The binder covered a mixed surface on a DUF296 domain-containing protein from Chloroflexota: a helix bearing valine, tyrosine and arginine side chains, together with strands and loops that offered charged groups and exposed backbone.

Target sequence: MQTIHFKRGQSYLFRLPPGEDLVVGLYRVCREQNIACGAFQVHGAVRNATVGHLDQESGQVQRRVLDGEHDLVQCTGNVSSEGDSFSVHAYAVLSDREGRVTAGKLLEAEVFVAEVFCQELRGRVPVRTQDPETGLSLWPPA

Starting minibinder, 81 residues: SAEEAREAARLRKELFAQIAKVPNPKERAQLRAISEKYLAKAGGKALRMVKLIRHQHHQFRKGAITVKLFEAVVEDIFRRN

Backbone model:
Amino acid sequence: MQTIHFKRGQSYLFRLPPGEDLVVGLYRVCREQNIACGAFQVHGAVRNATVGHLDQESGQVQRRVLDGEHDLVQCTGNVSSEGDSFSVHAYAVLSDREGRVTAGKLLEAEVFVAEVFCQELRGRVPVRTQDPETGLSLWPPA
Amino acid sequence: SAEEAREAARLRKELFAQIAKVPNPKERAQLRAISEKYLAKAGGKALRMVKLIRHQHHQFRKGAITVKLFEAVVEDIFRRN
Repeated sequence: MQTIHFKRGQSYLFRLPPGEDLVVGLYRVCREQNIACGAFQVHGAVRNATVGHLDQESGQVQRRVLDGEHDLVQCTGNVSSEGDSFSVHAYAVLSDREGRVTAGKLLEAEVFVAEVFCQELRGRVPVRTQDPETGLSLWPPA
Repeated sequence: SAEEAREAARLRKELFAQIAKVPNPKERAQLRAISEKYLAKAGGKALRMVKLIRHQHHQFRKGAITVKLFEAVVEDIFRRN
């Protein structure tokens, strides 16, 4: 049975350096601070993002490259364990200078500004494993 | 052990065969270079390291991570082990 009750751990507020990849930066800070379980949100602006859309039948993620400058209108996600490492999953809503909106799994983006709030959760860290029904790397359901 | 070294060598060959199938030539070269770098440094932990890299490569092939994240995770795994 998946644990669903957690205590609040440390809260973090930080900015990623410009030029770093957003997803790599989130992973790096979580590892440096040993945030093995938590939720985060990011605001800012990025360049040359790639978003993904899950094909629910195949479990494959279809990629879309978003050239140029985009506002990070919303970016939320979580960190948990997978194998010997942490697994960071982020989803974003991005807008370009024409106001066109694209949303999906955030696979990469070069940071221009990235302000991050992260709330650590303390308890039994959920561990992602390959789910036999979907083929995705998932926690057990509640 | 000698058995672990043989298994690591076998899994290494399988991994690089899978990397060779990556369609984008820039990504293929990057994945090969990253994997070679950290397996060369693995020493007595070669079996553990090749298994971890295989897992990350599988996630890459599903489209779930990029080469940039693949590298960051492989480096982190190496440093912690």

Binder helix 4 lay against target Val23, Val24, Tyr27 and Arg31. Helix 3 reached target Glu82, Asp84 and Val61, and the connecting loop met target Arg63, Leu107 and Glu108. All structures and binding outcomes here were predicted, with no measurements behind them. Mutations were made in the binder, each time on the baseline, the best design so far.

## Mutant 1: R48H, K62R, G63R

In helix 3, Arg48 formed a salt bridge with target Asp84, and Lys62 hydrogen-bonded to the target backbone at Val61 and Gly135. Loop residue Gly63 made little contact. The predicted effect was neutral, and the baseline stayed. The new arginines added backbone hydrogen bonds, but His48 traded the salt bridge for a hydrogen bond. Binder Arg63 also sat beside target Arg63, which lost its salt bridge to binder Glu27. Gains and losses may have cancelled.

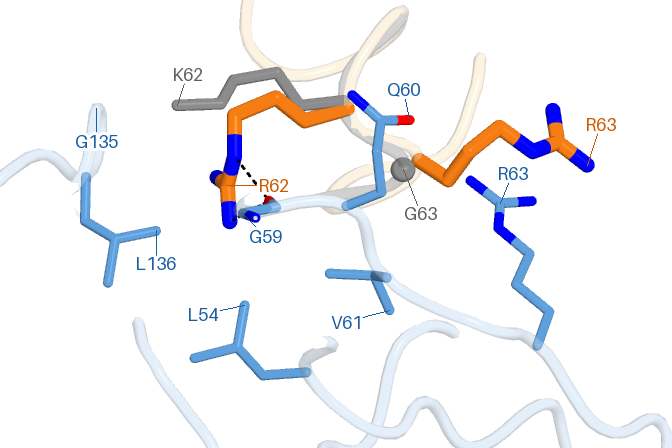
K62R and G63R near target Gly59, Val61 and Arg63, with old side chains gray, new ones orange and target residues blue. Here and below, any dashes link polar atoms that lie close in one sampled model; the text follows the consensus of the predictions, so the two can differ.

## Mutant 2: H58E, Q59L

His58 and Gln59, in helix 3, only grazed target Gln130 and Glu82, respectively. This mutant was a better predicted binder and became the baseline. Leu59 packed against target Glu82, plausibly along its methylene groups. Glu58 made no lasting contact, although a contribution from it could not be excluded.

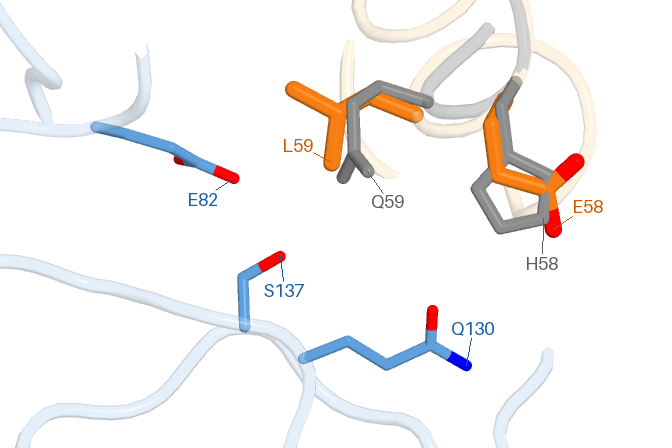
Q59L and H58E with target Glu82, Gln130 and Ser137.

## Mutant 3: K68G, R80E

In helix 4, Lys68 rested on target Asp21 and paired with target Glu108, while Arg80 lay against target Arg31. The predicted effect was negative. Those contacts disappeared, as did packing between binder Ala72 and target Val24. Glu80 formed no salt bridge despite its complementary charge, and glycine may also have loosened the helix.

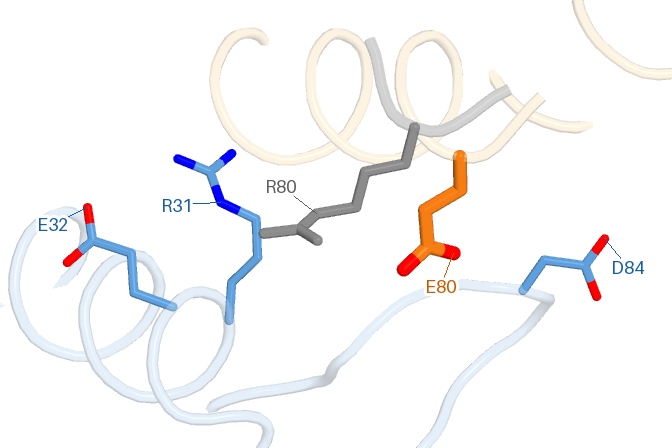
R80E with target Arg31, Glu32 and Asp84.

## Mutant 4: K68H, D76F

Lys68, the partner of target Glu108, was replaced along with helix 4 residue Asp76, which hydrogen-bonded to target Tyr27 and paired with target Arg31. A far poorer predicted binder resulted. His68 hardly reached the target, while Phe76 packed on target Tyr27, Arg31, Ser85 and Phe86. The broader packing apparently could not replace the lost salt bridges and hydrogen bond.

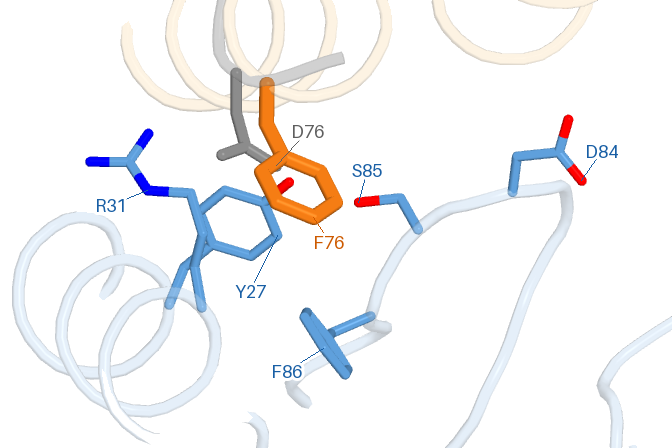
D76F with target Tyr27, Arg31, Ser85 and Phe86.

## Mutant 5: K62R, T66S

Lys62 bonded to the target backbone at Val61 and Gly135, and loop residue Thr66 touched target Leu107 and Glu108. The pair had a positive predicted effect and was carried forward. Arg62 kept the bond to Val61 and packed on Gly135, while Ser66 retained only the Glu108 contact. These small differences did not explain the gain.

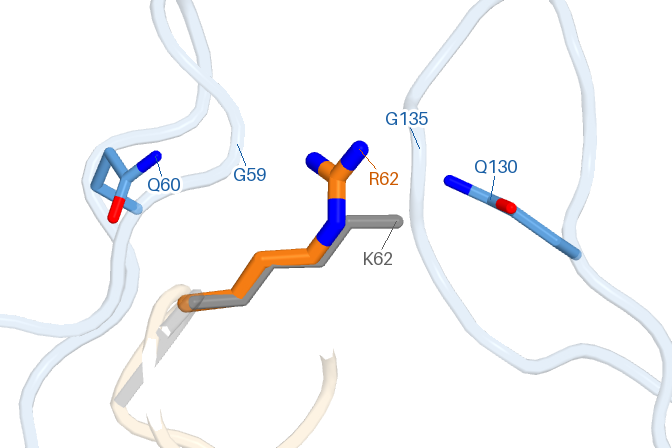
K62R with target Gly59, Gln60 and Gly135.

## Mutant 6: L52Y, A64D, L69Y

Leu52 in helix 3 had no persistent contact in this baseline. Loop residue Ala64 made a backbone hydrogen bond to target Lys105, and Leu69 in helix 4 sat on target Val23 and Tyr27. Predicted binding was essentially unchanged, so the baseline was retained. Tyr52 hydrogen-bonded to target Asp84, Asp64 added a salt bridge to Lys105, and Tyr69 kept the packing while bonding to the backbone of target Val88. The cost of accommodating a bulkier, more polar residue at 69 may have offset these additions.

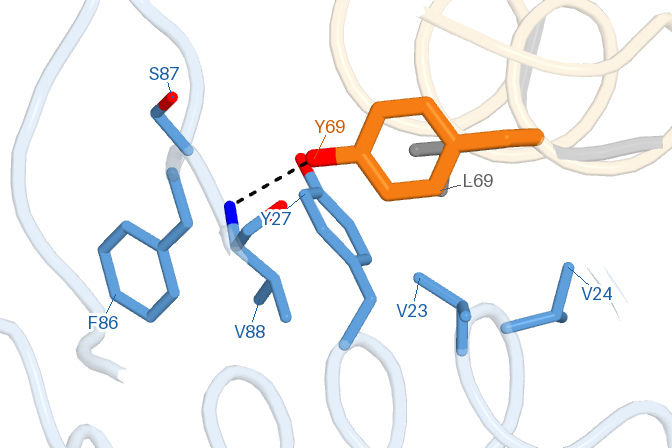
L69Y with target Val23, Tyr27 and Val88.

## Mutant 7: L52Y, A64D, I77L

The same mutations at 52 and 64 were combined with replacement of Ile77, which touched target Ser85 from helix 4. The result, a better predicted binder, became the baseline. Tyr52 and Asp64 again engaged target Asp84 and Lys105. Leu77 packed on both Asp84 and Ser85, and binder Leu69 gained contact with target Val24. The advantage over mutant 6 could have come from introducing Leu77, keeping Leu69, or both.

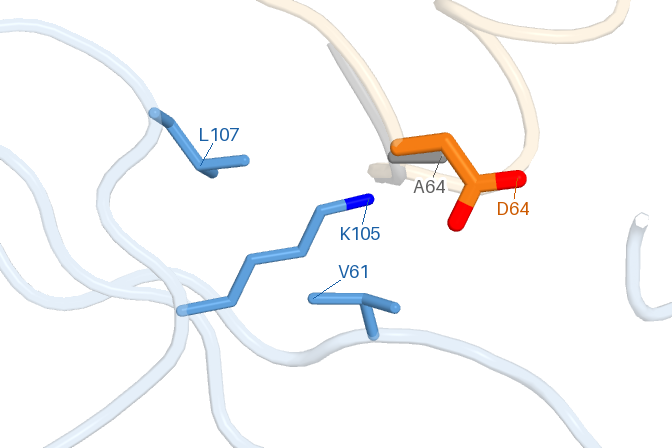
A64D with target Val61, Lys105 and Leu107.

## Mutant 8: Q56M, L69A

Gln56 in helix 3 brushed target Ser85, whereas Leu69 covered target Val23, Val24 and Tyr27. The predicted effect was strongly negative. Neither new side chain made much contact, the binder shifted, and its Tyr52 and His55 lost their hydrogen bonds to target Asp84 and Glu82. Truncating leucine probably removed a hydrophobic anchor, though Met56 may have added to the loss.

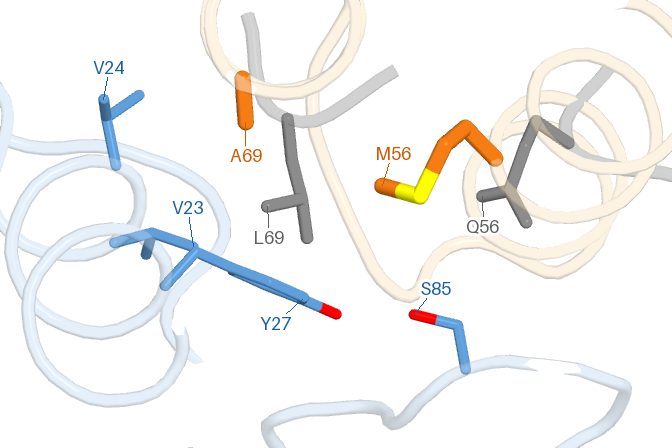
L69A and Q56M with target Val23, Val24, Tyr27 and Ser85.

## Mutant 9: L69I, D76E

Leu69 and Asp76 both contacted target Tyr27, the latter with a hydrogen bond. Their replacement gave a poorer predicted binder. Ile69 still touched the target valines and Glu76 still paired with target Arg31, but both lost Tyr27. This suggested that branching and length mattered even when chemistry was conserved.

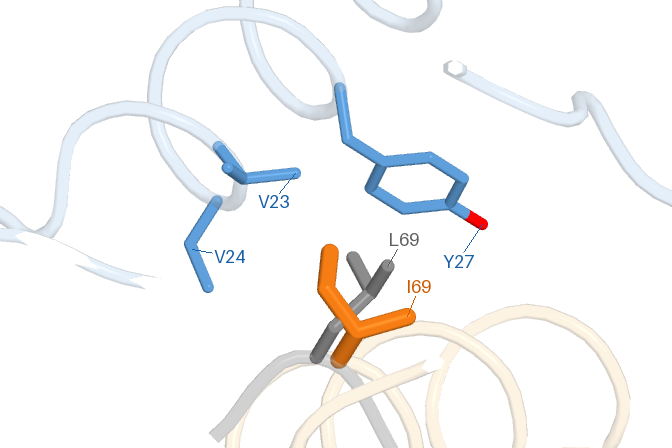
L69I with target Val23, Val24 and Tyr27.

## Mutant 10: R62Y, K68R

Arg62 bonded to the backbone of target Val61 and Gly135, and Lys68 engaged target Asp21 and Glu108. Here the predicted effect was negative. Arg68 reproduced the lysine contacts, but Tyr62 packed on target Gln60 and Gly135 without the Gly135 hydrogen bond. Binder Phe60 also lost its backbone bond to target Arg63, so a disturbed end of helix 3 was a possible cause.

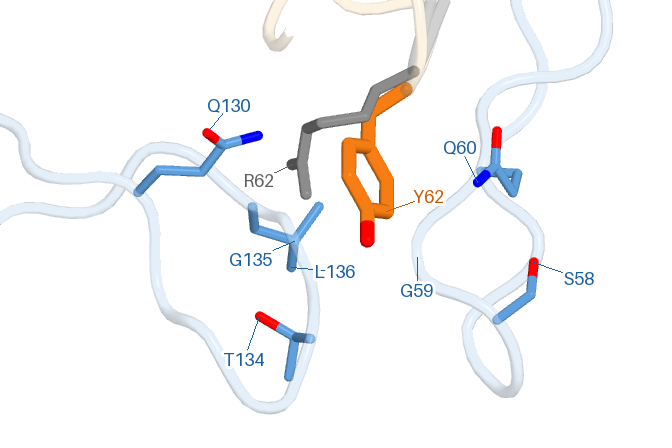
R62Y with target Gln60, Gln130 and Gly135.

## Mutant 11: G63Y, A72V, R80N

Gly63 scarcely met the target, and Ala72 in helix 4 rested on target Val24. Arg80 packed on target Arg31 and, in this baseline, bonded to the backbone of target Asp84. The mutant proved a poorer predicted binder. Tyr63 and Val72 added packing, but Asn80 made little contact, and binder Phe60 and Ile65 lost their backbone bonds to target Arg63. Added bulk may have displaced the loop, compounding the shorter reach at 80.

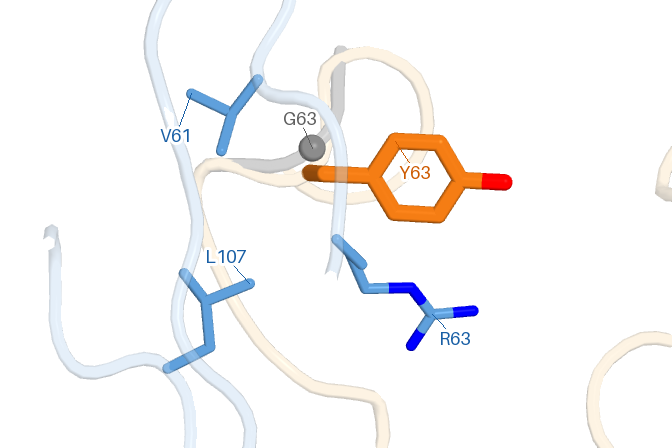
G63Y with target Val61, Arg63 and Leu107.

## Mutant 12: L69A, R80M

Leu69 occupied the target's valine and tyrosine patch, and Arg80 spanned target Arg31 and Asp84. Changing both had a negative predicted effect. Ala69 only skimmed target Val24, while Met80 packed on Arg31 without the hydrogen bond to Asp84. Either loss could have contributed.

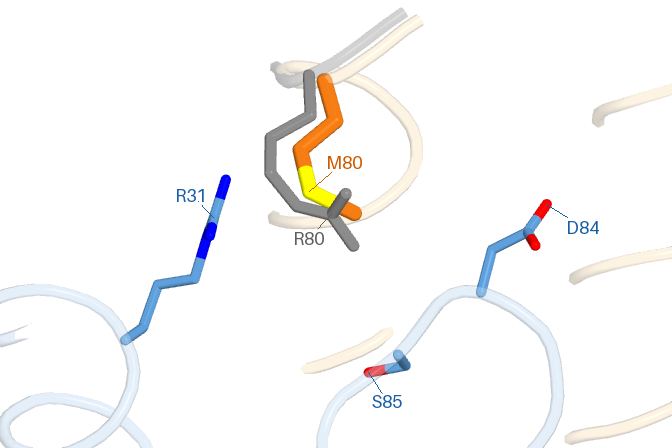
R80M with target Arg31, Asp84 and Ser85.

## Mutant 13: L59P, R62K, L69M

Leu59 lay on target Glu82, Arg62 held the target backbone, and Leu69 filled the hydrophobic patch. This combination was a poorer predicted binder. Lys62 and Met69 preserved their predecessors' contacts, but Pro59 lost Glu82, and backbone bonds from binder Phe60 and Asp64 to the target disappeared. Proline, which lacks an amide hydrogen, may have distorted helix 3.

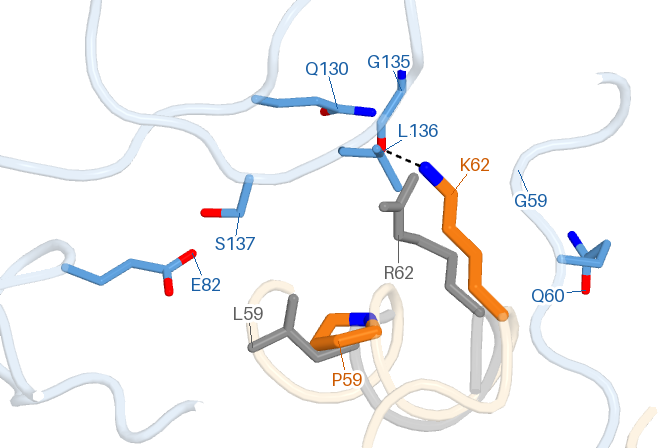
R62K and L59P with target Gln60, Glu82 and Gly135.

## Mutant 14: Y52L, H55F

Tyr52 and His55 in helix 3 hydrogen-bonded to target Asp84 and Glu82, respectively. Predicted binding stayed about level, and the baseline stood. Both replacements kept the packing without the hydrogen bonds, and binder Arg48 regained its salt bridge to Asp84, perhaps compensating.

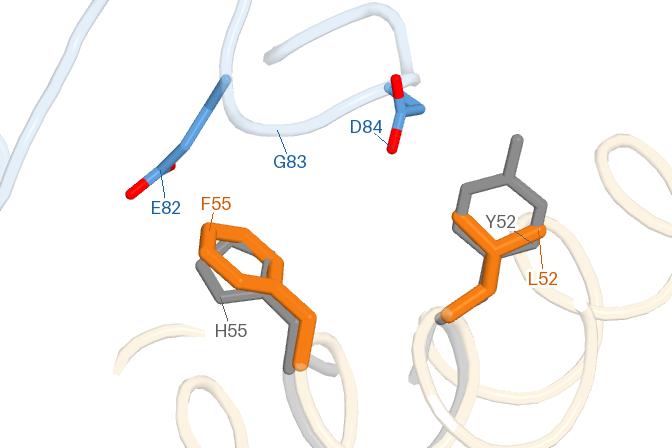
H55F and Y52L with target Glu82, Gly83 and Asp84.

## Mutant 15: L77R, R80A

Leu77 packed on target Asp84 and Ser85, beside the contacts of Arg80 with target Arg31 and Asp84. The predicted effect was large and negative. Arg77 formed a salt bridge with Asp84, but binder Tyr52 moved from that residue to Ser85, Ala80 hardly reached Arg31, and binder Ile65 lost its bond to target Arg63. The new charge pair seemingly did not repay this disruption.

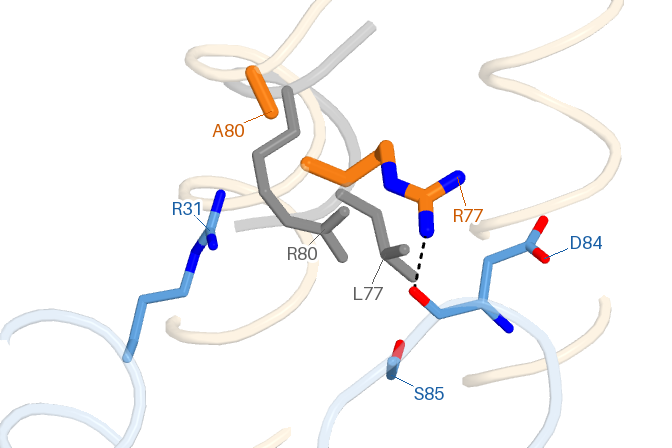
L77R and R80A with target Arg31, Asp84 and Ser85.

## Mutant 16: Y52K, S66D, R80Q

Tyr52 and Arg80 both hydrogen-bonded to target Asp84, and Ser66 touched target Glu108. This was a much poorer predicted binder. Both hydrogen bonds were lost, as was the backbone bond between binder Arg62 and target Val61. Asp66 paired with target Arg63 but sat close to Glu108, where repulsion may have added to the penalty.

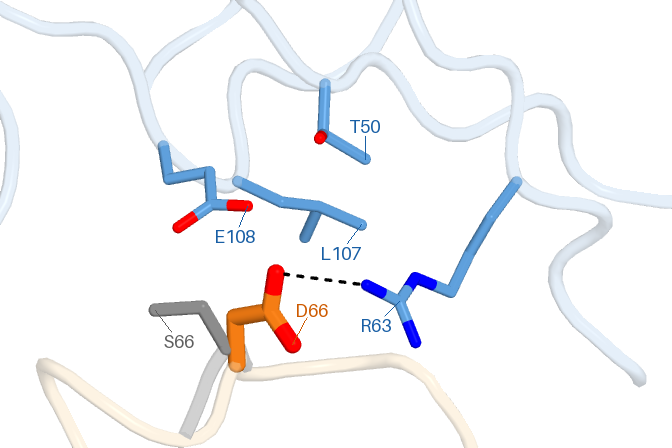
S66D with target Arg63, Leu107 and Glu108.

## Final design and target preferences

Mutant 7 was the best design overall and a far better predicted binder than the start. It carried L52Y, H58E, Q59L, K62R, A64D, T66S and I77L.

Final sequence: SAEEAREAARLRKELFAQIAKVPNPKERAQLRAISEKYLAKAGGKALRMVKYIRHQHELFRRGDISVKLFEAVVEDLFRRN

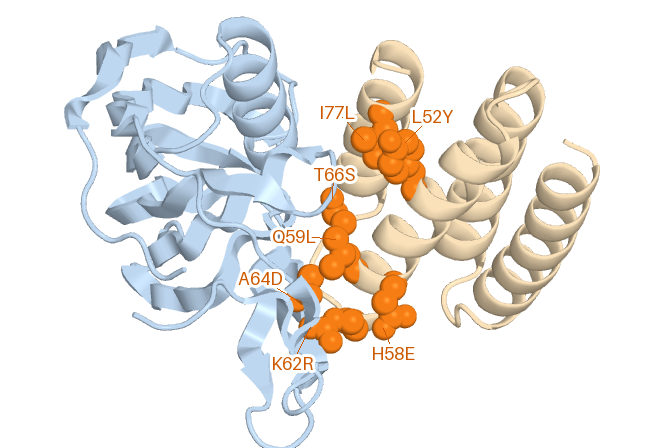
The final complex, with the target pale blue, the binder pale orange and side chains that differ from the start as orange spheres.

Because mutations came in groups, preferences at single positions remained inferences. In binder helix 4, the predictions favored leucine at 69 on target Val23, Val24 and Tyr27, with Ala72 and Val73 alongside. Around this patch, they favored Lys68 for target Glu108, the short acid Asp76 for target Tyr27 and Arg31, and Leu77 against target Asp84 and Ser85. Every mutant lacking the long Arg80 side chain fared worse, despite the like charge nearby.

In helix 3 and the loop, the predictions favored Leu59 on target Glu82, Arg62 at the target backbone, Asp64 beside target Lys105, and small residues at 63 and 66. Positions 52 and 55 tolerated nonpolar replacements. Disfavored designs included those with alanine or isoleucine at 69, phenylalanine or glutamate at 76, proline at 59, aspartate at 66 or arginine at 77. New packing or salt bridges brought no predicted gain when existing backbone hydrogen bonds to target Val61 or Arg63 were lost.